# An Antibody Fv on a Tetratricopeptide Repeat Surface

The target is a tetratricopeptide repeat protein from an Acidobacteriota bacterium, possibly one domain of a longer chain. The chapter follows an antibody Fv as it is altered against one site on this protein.

The target's sequence is: MSHEKHYEKGMEHFAEDQLELAIEELKQALEANPEFGDALHALTMCYYHHGDLDQALEYGKRFRDQEPSNPLAYTSLSMIYNAKGMVPEAEEMGAKAKSAEQSDGSEH

The site poses a mixed chemical problem. Its helices present apolar and small residues, among them F14, M45, L72, M79 and A83, where a binder can bury greasy side chains. Around these lie charged and polar groups: D17, E101, K98, H41 and H49. A binder must fill the first without leaving the second poorly matched.

The starting binder's sequences, heavy chain (HC) then light chain (LC), are: VH: EVKLVESGGGLVKPGGSLKLSCAASGFTFSSYAMSWIRQTPEKRLEWVATINRNGSLTYYPDSVKGRFTISKDNARNTLYLQMSSLRSGDTALYYCTRPLRYDYGLEVWGQGTTVTVSS VL: DVLMTQTPLSLPVSLGDQASISCRSSQSLLDMFGNFALEWYLQKPGQSPKLLIYKASSRASGVPDRFSGSGSGTDFTLKISRVEAEDLGVYYCFQSLFYRSTFGSGTKLEIK

Predicted complex (target, then binder):
């Protein structure tokens, strides 16, 4: 099964608030394609929503590494750091998110 | 009808304690994160505490951290705020709030319960 | 913490006027889902606050379409196209991006 099909199934589970099933499918997507930014982003969201902030941070950092110009990568890390009480780190990521938004938004 | 009813407010001396309760009805209580918001005599709104759906994560501003404890009892549909080491700056109308199902916006507010900290 | 700067603090109007209230955050409010975690609340005299706008521009249930929210990043605006007497009160913006949420100081909408 392709990484896109696993991702689609994962997102269906996420939409139904079935976070553990979503995580299982999204991990299969990464097994098929370890650089799949959409699956890294989706896992970050799933773990954050689930309250597993350490796993959210791990996948959030991988997402940023894969998509360093995507504002969502930086705001994801900012939200995770804030939830962990790491305010200076959250503020740094918030500033980077703002910079990435201005660059991305001005192009389209 | 979705409803939140706060209770437990009152007059208390500095250094004292109070426990606020919020009785919830008309929705699946265990499915929601919940927050306490307070309104000062100057009409400023201040976030006080948040608890996630299953009660495992709690969040506080520095102004109340270590003095206030939010908790929820999903079996009794009740949210709590245990307040200790109260100061005059804690004088406010305390609101229990519930967000939208899939967003952060605070859709449901109770009527509030008044806490007055005075000598 | 995210600072929320709301202007003006007082907004005198005549009924039927358009009103505009600004809210600026010290950090981007873009969330991990691609929405802006910015809300607007109205508190009428003697009442609890009521949610008007969430996600910067989405109207809450039962809110008239004369209320509109706009903005992105750090700059947000609430507009009331034709002020009615029931719209008078204090408007608050609120960032909900972080669990450590913060309110603006409020804008009192009142008759000239």
């Amino acid at each position: 099964m392709s990484h896109e099909k696993h991702y689609e199934k994962g997102m269906e589970h996420f939409a139904e608030d079935q976070l553990e099933l979503a995580i299982e499918e999204l991990k299969q997507a990464l097994e098929a394609n370890p650089e799949f930014g959409d699956a890294l982003h989706a896992l970050t969201m799933c773990y954050y929503h689930h309250g597993d902030l350490d796993q959210a941070l791990e996948y959030g950092k991988r997402f940023r590494d894969q998509e360093p110009s995507n504002p969502l990568a930086y705001t994801s890390l900012s939200m995770i750091y804030n939830a962990k009480g790491m305010v200076p780190e959250a503020e740094e990521m918030g500033a980077k998110a703002k910079s990435a938004e201005q660059s991305d938004g001005s192009e389209h | 009808e979705v409803k939140l009813v706060e209770s437990g407010g009152g007059l208390v001396k500095p250094g004292g304690s109070l426990k606020l309760s919020c009785a919830a009805s008309g929705f699946t209580f265990s499915s929601y994160a919940m927050s306490w918001i307070r309104q000062t005599p100057e009409k400023r709104l201040e976030w006080v505490a948040t608890i996630n759906r299953n009660g495992s994560l709690t969040y506080y501003p520095d102004s109340v951290k270590g003095r206030f404890t939010i908790s929820k009892d999903n079996a009794r549909n009740t949210l709590y705020l245990q307040m200790s080491s109260l100061r005059s700056g804690d004088t406010a109308l305390y609101y229990c709030t519930r967000p939208l199902r899939y967003d952060y916006g605070l859709e449901v507010w109770g009527q509030g319960t008044t806490v007055t900290v005075s000598s | 913490d995210v600072l929320m700067t709301q202007t003006p603090l007082s907004l005198p109007v005549s009924l039927g006027d358009q009103a505009s209230i600004s809210c600026r955050s010290s950090q981007s409010l873009l969330d991990m889902f691609g929405n802006f975690a910015l809300e607007w609340y109205l508190q009428k005299p003697g009442q609890s606050p009521k949610l008007l706008i969430y996600k910067a521009s989405s109207r809450a249930s039962g809110v008239p379409d004369r209320f509109s929210g706009s903005g992105s990043g750090t700059d947000f605006t609430l507009k009331i196209s034709r002020v009615e007497a029931e719209d008078l009160g204090v408007y608050y913006c609120f960032q909900s991006l972080f669990y450590r949420s913060t309110f603006g100081s409020g804008t009192k909408l009142e008759i000239k």

Binder residues carry an HC or LC label and are numbered sequentially along each chain; unlabelled residues belong to the target. Each trial alters the best design so far, and its mutations are kept only if the variant is predicted to be better. Both the structures and the outcomes are computed predictions, with no experiment behind them.

## The M79 and A83 helix face, and the D17 edge

In trial 1, the binder with LC D31E/L97A is predicted to underperform the best design so far by a wide margin. D31 in CDR-L1 and L97 in CDR-L3 both pack against M79 beforehand. The variant's complex is not modelled with confidence, so its contacts cannot be read. Alanine offers M79 less apolar surface than leucine, a possible contributor, but the pair does not separate the two effects.

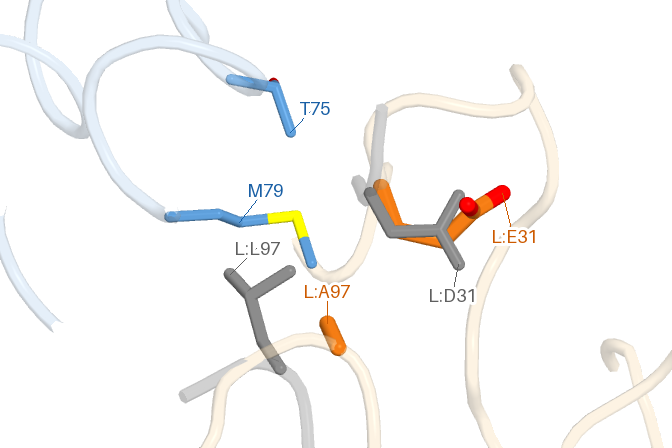
Close-up of LC D31E and L97A with target residues T75 and M79; the old side chains are gray, the new ones orange and the target's residues blue. Dashes in these pictures mark polar contacts in a single prediction; the text counts only contacts that most of the models share.

In trial 2, the variant with HC R53S/LC Y99I is predicted to perform far better against the target than the best design so far, and it takes that place. R53 in CDR-H2 gives up a salt bridge with D17, and S53 finds no lasting partner. In CDR-L3, I99 keeps the packing on A83 that Y99 had. Elsewhere HC R101 now packs on D17 and HC Y102 on H49. A compact aliphatic side chain plausibly suits alanine, though the pair leaves the credit open.

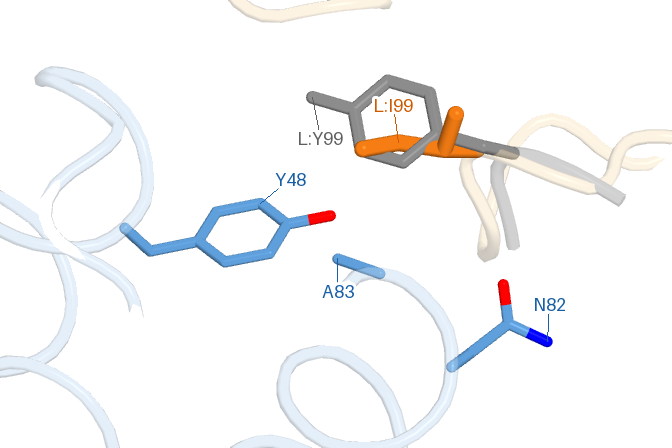
Close-up of LC Y99I with target residues Y48, N82 and A83.

In trial 3, if LC L30D/I99L is applied to the binder, binding is predicted to go down sharply. L30 in CDR-L1 packs on P71, L72 and E101, and its backbone hydrogen-bonds to T75; I99 rests on A83. The model settles on no reliable pose for the variant. Aspartate would bring a negative charge to an apolar patch beside the acidic E101, a likely handicap, although I99L changes at the same time.

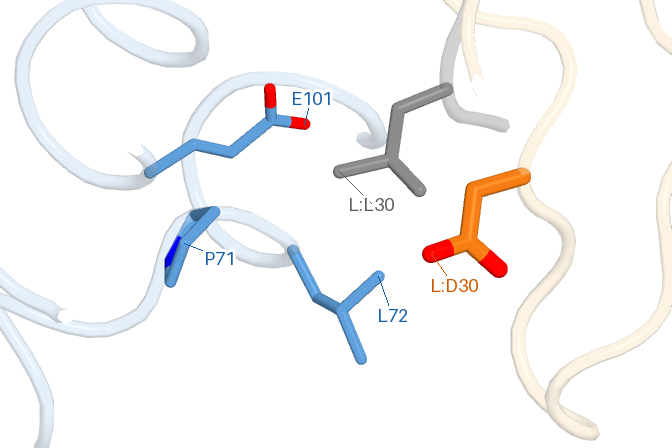
Close-up of LC L30D with target residues P71, L72 and E101.

## CDR-L1 along the groove

In trial 4, applied to the best design so far, HC D103K/LC D31S is predicted to disfavor binding strongly. HC D103, in CDR-H3, only grazes H49, and K103 does the same. LC D31 packs on M79, whereas S31 makes only slight contact with L72. LC F33 also loses its packing on H49. Serine's smaller size may explain the lost M79 contact, but not necessarily the whole decline.

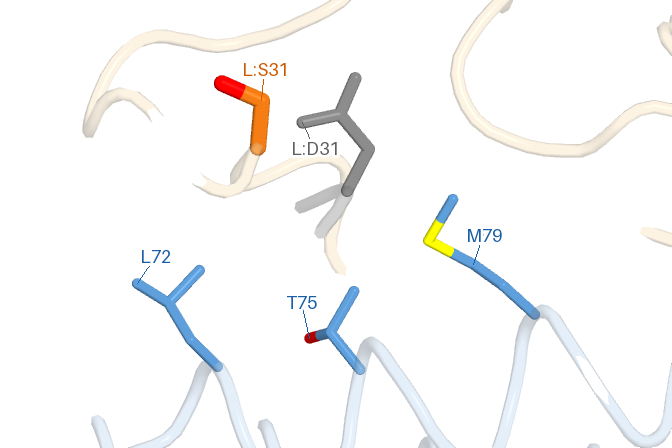
Close-up of LC D31S with target residues L72, T75 and M79.

In trial 5, when LC G34L/L97G is introduced, the complex with the target is predicted to be much weaker. G34 in CDR-L1 lies at the margin of L72, while L97 in CDR-L3 packs on M79. No trustworthy arrangement emerges for either replacement. Glycine has no side chain with which to replace leucine's apolar contact, a plausible part of the loss; the effect of the bulkier L34 remains unresolved.

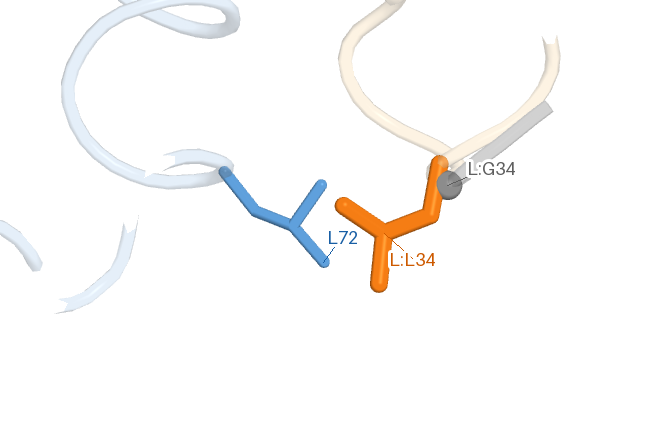
Close-up of LC G34L with target residue L72, the variant laid onto the earlier design's pose.

In trial 6, the binder with LC D31E/M32T is predicted to underperform the best design so far. M32, in CDR-L1, packs on M45, Y48, S76 and M79, with a backbone hydrogen bond to H41. In a shifted pose, T32 packs on F14 and M45 instead, and E31 has no stable contact. LC Q27 gains a hydrogen bond to S78 and packing on G94, and LC F33 exchanges M45 for M11. LC L30 loses its backbone bond to T75 and its packing on E101. Threonine, smaller and more polar, is probably a poorer filling for the methionine's pocket.

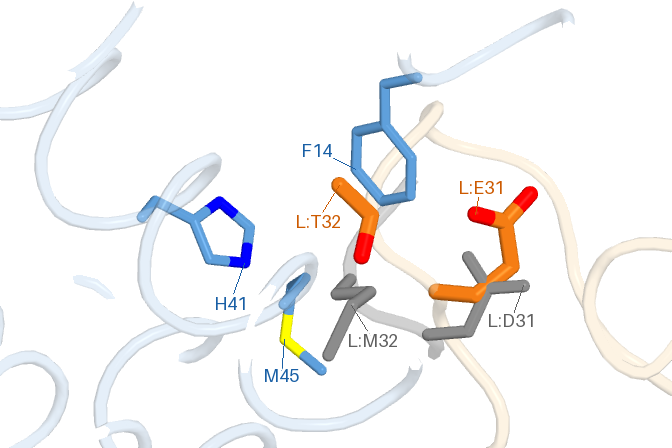
Close-up of LC M32T and D31E with target residues F14, H41 and M45, the old binder laid onto the new pose.

In trial 7, the variant with LC S28A/I99M is predicted to perform far worse against the target than the best design so far. S28 in CDR-L1 hydrogen-bonds to E101, and I99 in CDR-L3 packs on A83. The modelled complex is too uncertain to show what follows. Alanine cannot make the serine side chain's hydrogen bond, which may matter, but methionine's part cannot be judged separately.

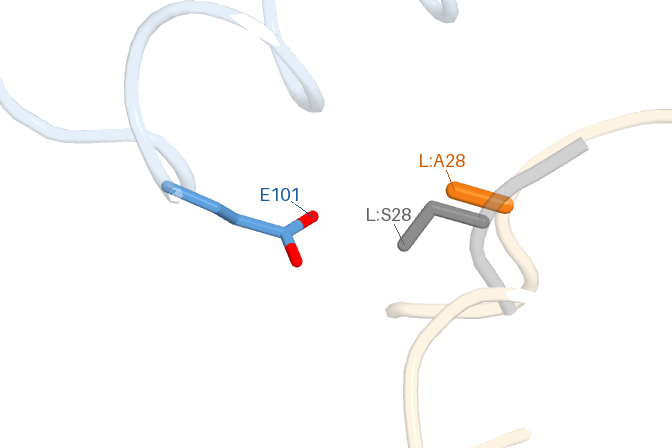
Close-up of LC S28A with target residue E101, the variant laid onto the earlier design's pose.

## CDR-H2 over G51 and A83

In trial 8, if HC L57R/D103K is applied to the binder, binding is predicted to go down sharply. L57 in CDR-H2 packs on G51; R57 forms a salt bridge with E12 instead, while K103 in CDR-H3 has no durable contact. The pose shifts, and the packing of HC R101 on D17 and HC Y102 on H49 disappears, as does LC S28's hydrogen bond to E101. The new charge pair apparently does not repay these losses.

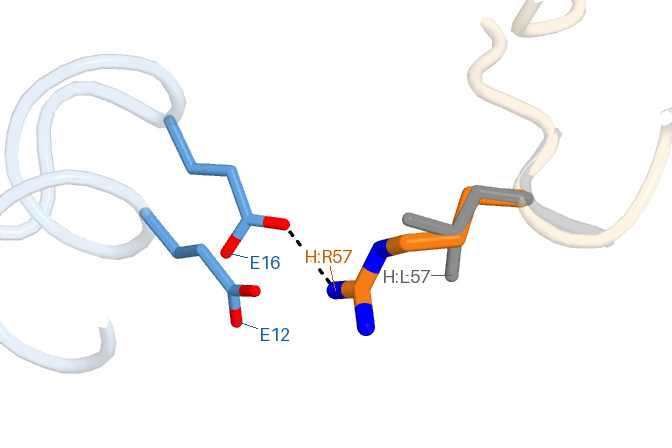
Close-up of HC L57R with target residues E12 and E16, the old binder laid onto the new pose.

In trial 9, applied to the best design so far, HC Y59N/LC G34T is predicted to disfavor binding strongly. Y59 in CDR-H2 packs on A83, and N59 holds nothing consistently. T34 in CDR-L1 gains packing on T75 and M79, and in the shifted pose LC M32 reaches M11, F14 and A42. HC L57, R101 and Y102 lose G51, D17 and H49 respectively. Asparagine lacks tyrosine's aromatic surface, which may explain the loss at A83.

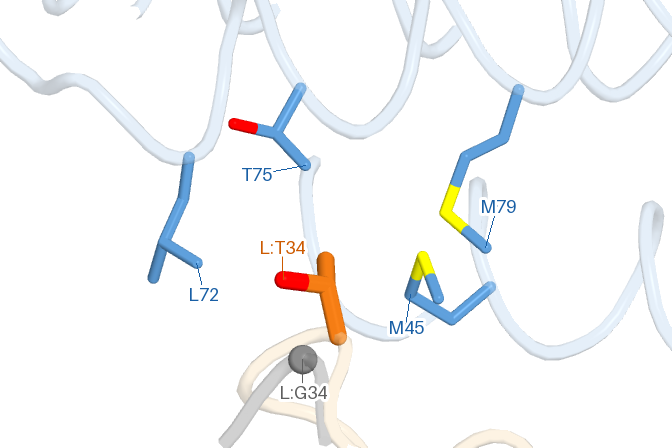
Close-up of LC G34T with target residues M45, L72, T75 and M79, the old binder laid onto the new pose.

## The light-chain core between L72 and N82

In trial 10, when LC L30D/F98K is introduced, the complex with the target is predicted to be much weaker. L30 in CDR-L1 covers P71, L72 and E101, and F98 in CDR-L3 covers S78, M79 and N82. The variant has no dependable modelled pose. Both mutations put charge where an apolar side chain had been packing, a likely penalty, though their shares cannot be divided.

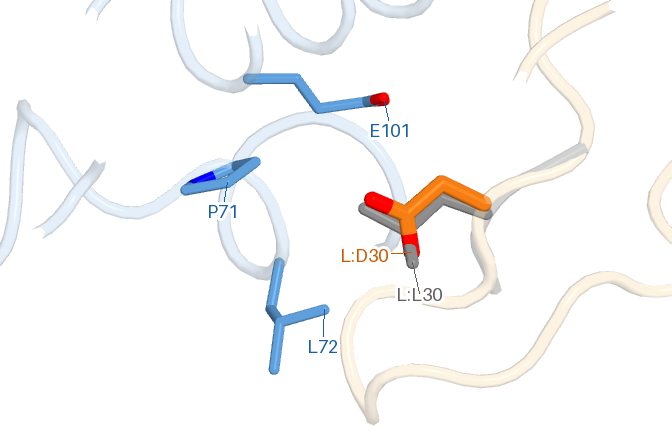
Close-up of LC L30D with target residues P71, L72 and E101, the variant laid onto the earlier design's pose.

In trial 11, the binder with LC M32Q/R100N is predicted to underperform the best design so far by a wide margin. Q32 keeps the backbone hydrogen bond to H41 and packing on M45, and adds a hydrogen bond to H49, but loses Y48, S76 and M79. In CDR-L3, the R100 side chain hydrogen-bonds to the backbone of N82 and packs there; the shorter N100 scarcely reaches it. LC F36 gains packing on E101, while HC Y59, HC R101 and LC D31 lose A83, D17 and M79. Glutamine's polarity probably fits the mostly apolar pocket less well.

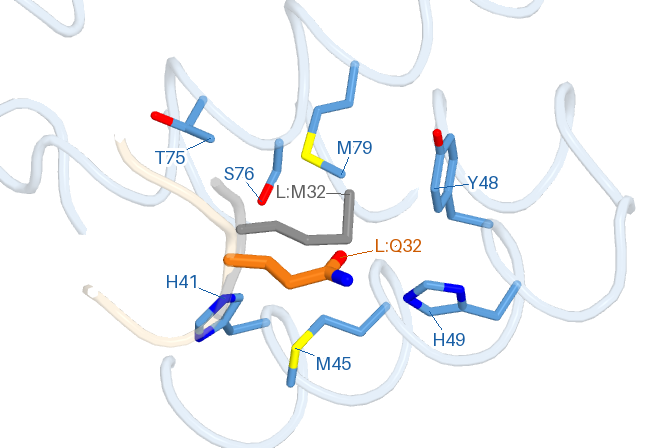
Close-up of LC M32Q with target residues H41, M45, Y48, H49, T75, S76 and M79.

In trial 12, the variant with LC M32A/G34D is predicted to perform far worse against the target than the best design so far. Both residues lie in CDR-L1, M32 deep among M45, Y48, S76 and M79, and G34 just touching L72. The model offers no firm placement for the variant. Alanine is too small to replace methionine's packing fully, a plausible cost, but G34D may contribute too.

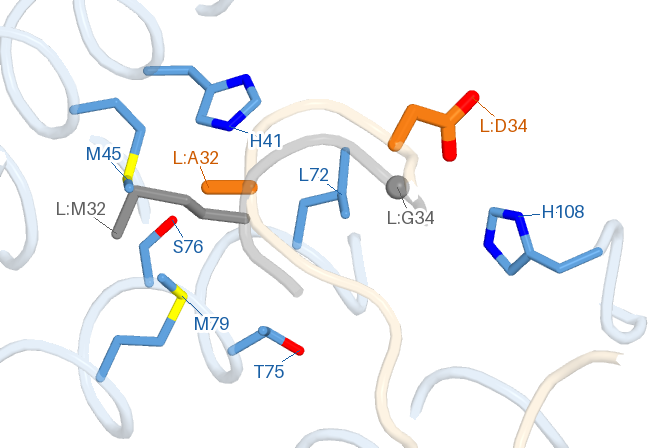
Close-up of LC M32A and G34D with target residues H41, M45, L72, T75, S76, M79 and H108.

## The F14 pocket and the K98/E101 rim

In trial 13, if HC Y102W/LC S28Y is applied to the binder, binding is predicted to go up, and the variant becomes the best design so far. In CDR-H3, Y102 packs on F14 and H49 and hydrogen-bonds to F14's backbone. W102 gives up that bond but packs on D17 and L19 as well. In CDR-L1, Y28 replaces S28's hydrogen bond to E101 with packing on K98 and E101. HC L57 gains L53, while LC L30 loses E101. Larger aromatic surfaces plausibly help at both places, with the credit shared.

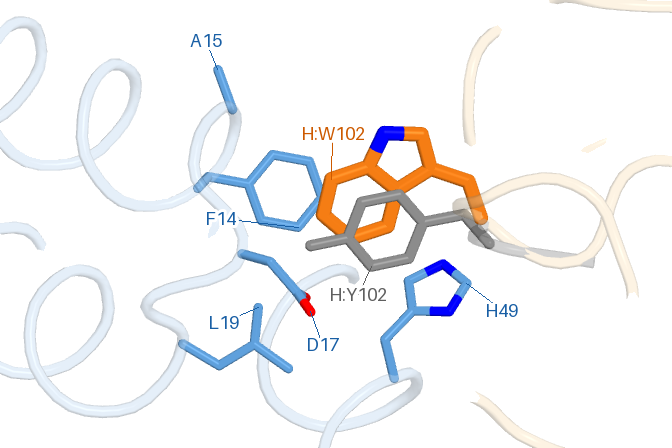
Close-up of HC Y102W with target residues F14, A15, D17, L19 and H49.

In trial 14, applied to the best design so far, HC N52Y/LC Y28E is predicted to disfavor binding. N52 in CDR-H2 lightly touches H50 and G51; Y52 packs on both and its side chain hydrogen-bonds to the backbone of Y48. In CDR-L1, E28 still packs on K98 but sets a like charge close to E101, and LC L30 loses P71. That repulsion may outweigh the CDR-H2 gains.

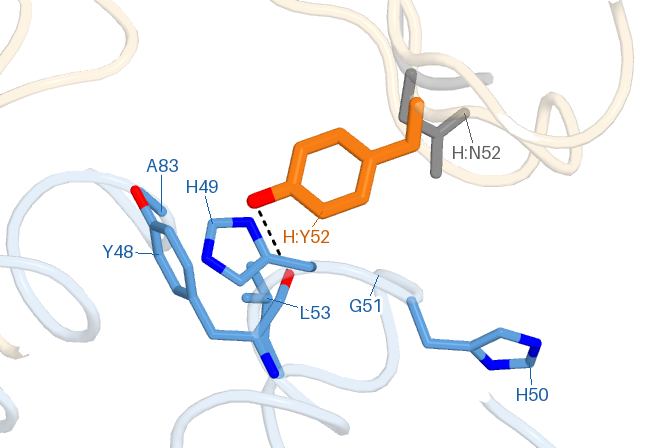
Close-up of HC N52Y with target residues Y48, H49, H50, G51, L53 and A83.

## CDR-L3 at M79 and N82

In trial 15, when HC D103N/LC F98S is introduced, the complex with the target is predicted to be weaker. D103 only brushes H49, and N103 has no steady contact. F98 packs on S78, M79 and N82, but S98 keeps N82 alone. LC R100 loses its hydrogen bond to N82's backbone, HC L57 loses L53 and HC W102 loses L19. Serine's small, polar side chain probably fills the phenylalanine's place poorly.

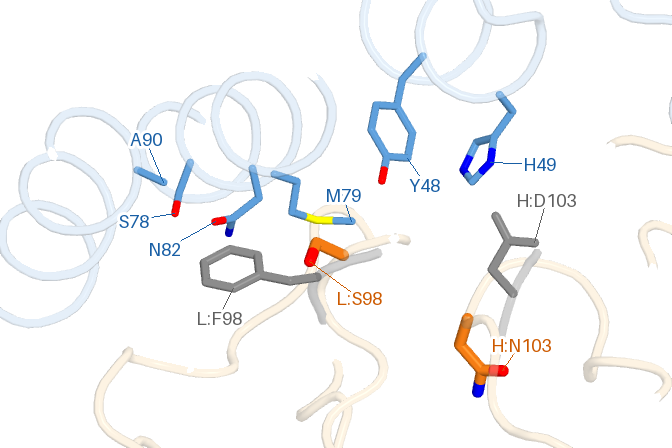
Close-up of LC F98S and HC D103N with target residues Y48, H49, S78, M79, N82 and A90.

In trial 16, the binder with LC F98L/R100Y is predicted to underperform the best design so far. Both mutations fall in CDR-L3. L98 retains packing only on N82, and Y100 barely meets that residue, without R100's packing or hydrogen bond to its backbone. HC W102 also loses L19. Leucine is apolar but lacks the aromatic ring, so aromatic bulk may matter at 98; R100Y clouds the inference.

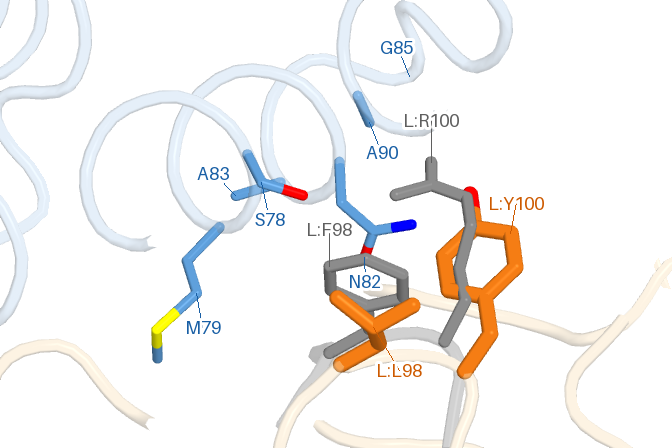
Close-up of LC F98L and R100Y with target residues S78, M79, N82, A83, G85 and A90.

## The acidic groups D17 and E101

In trial 17, the variant with HC S53R/LC F36Y is predicted to perform better against the target than the best design so far, and it replaces it. S53 in CDR-H2 and F36 in CDR-L1 both lack steady target contacts. R53 forms a salt bridge with D17, and Y36 hydrogen-bonds to E101. Giving each acidic residue a suitable partner plausibly helps, though the two contributions are not separated.

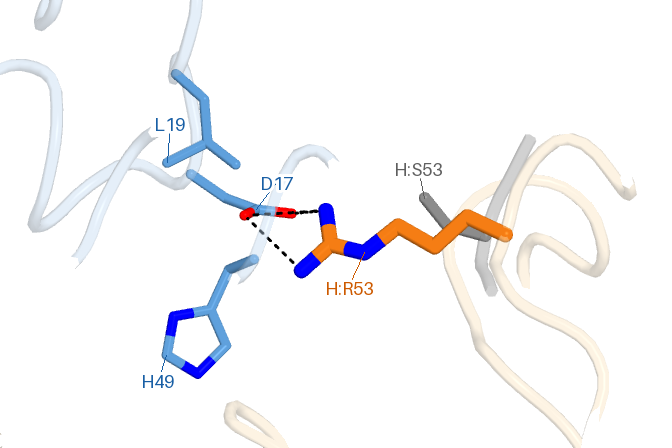
Close-up of HC S53R with target residues D17, L19 and H49.

The design from trial 17 is the overall best, predicted to be far better than the starting binder. Its sequences are: VH: EVKLVESGGGLVKPGGSLKLSCAASGFTFSSYAMSWIRQTPEKRLEWVATINRNGSLTYYPDSVKGRFTISKDNARNTLYLQMSSLRSGDTALYYCTRPLRWDYGLEVWGQGTTVTVSS VL: DVLMTQTPLSLPVSLGDQASISCRSSQYLLDMFGNYALEWYLQKPGQSPKLLIYKASSRASGVPDRFSGSGSGTDFTLKISRVEAEDLGVYYCFQSLFIRSTFGSGTKLEIK

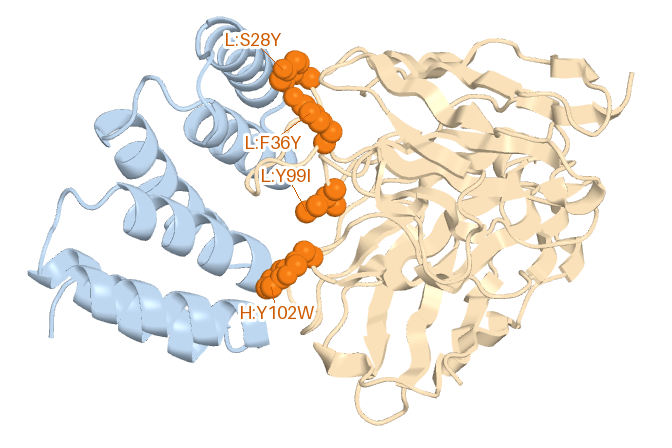
The whole final complex, with the target pale blue, the binder pale orange and the side chains that differ from the start shown as orange spheres.

## What this target wants from a binder

The predictions favor an apolar light-chain core: leucine at LC 30 against P71 and L72, methionine at LC 32 among M45, Y48, S76 and M79, leucine at LC 97 on M79, and phenylalanine at LC 98 across S78, M79 and N82. Every replacement tried at these positions belongs to a losing pair, so the pattern is consistent but no single cost is isolated. LC 99 appears to suit isoleucine on A83, and LC R100 is best kept for N82.

On the heavy chain, the predictions favor tryptophan at 102 around F14, L19 and H49, leucine at 57 on G51 and L53, and tyrosine at 59 on A83. At the acidic edges, they favor arginine at HC 53 for D17 and tyrosines at LC 28 and 36 for E101. Arginine at HC 53 is less certain: its removal and its return both occur in winning pairs, so its value may depend on its surroundings.

What to avoid is negative charge near E101, charged or shrunken side chains in the light-chain core, and changes at LC D31, LC G34 or HC D103 without a clear reason, since all those tried accompany predicted losses.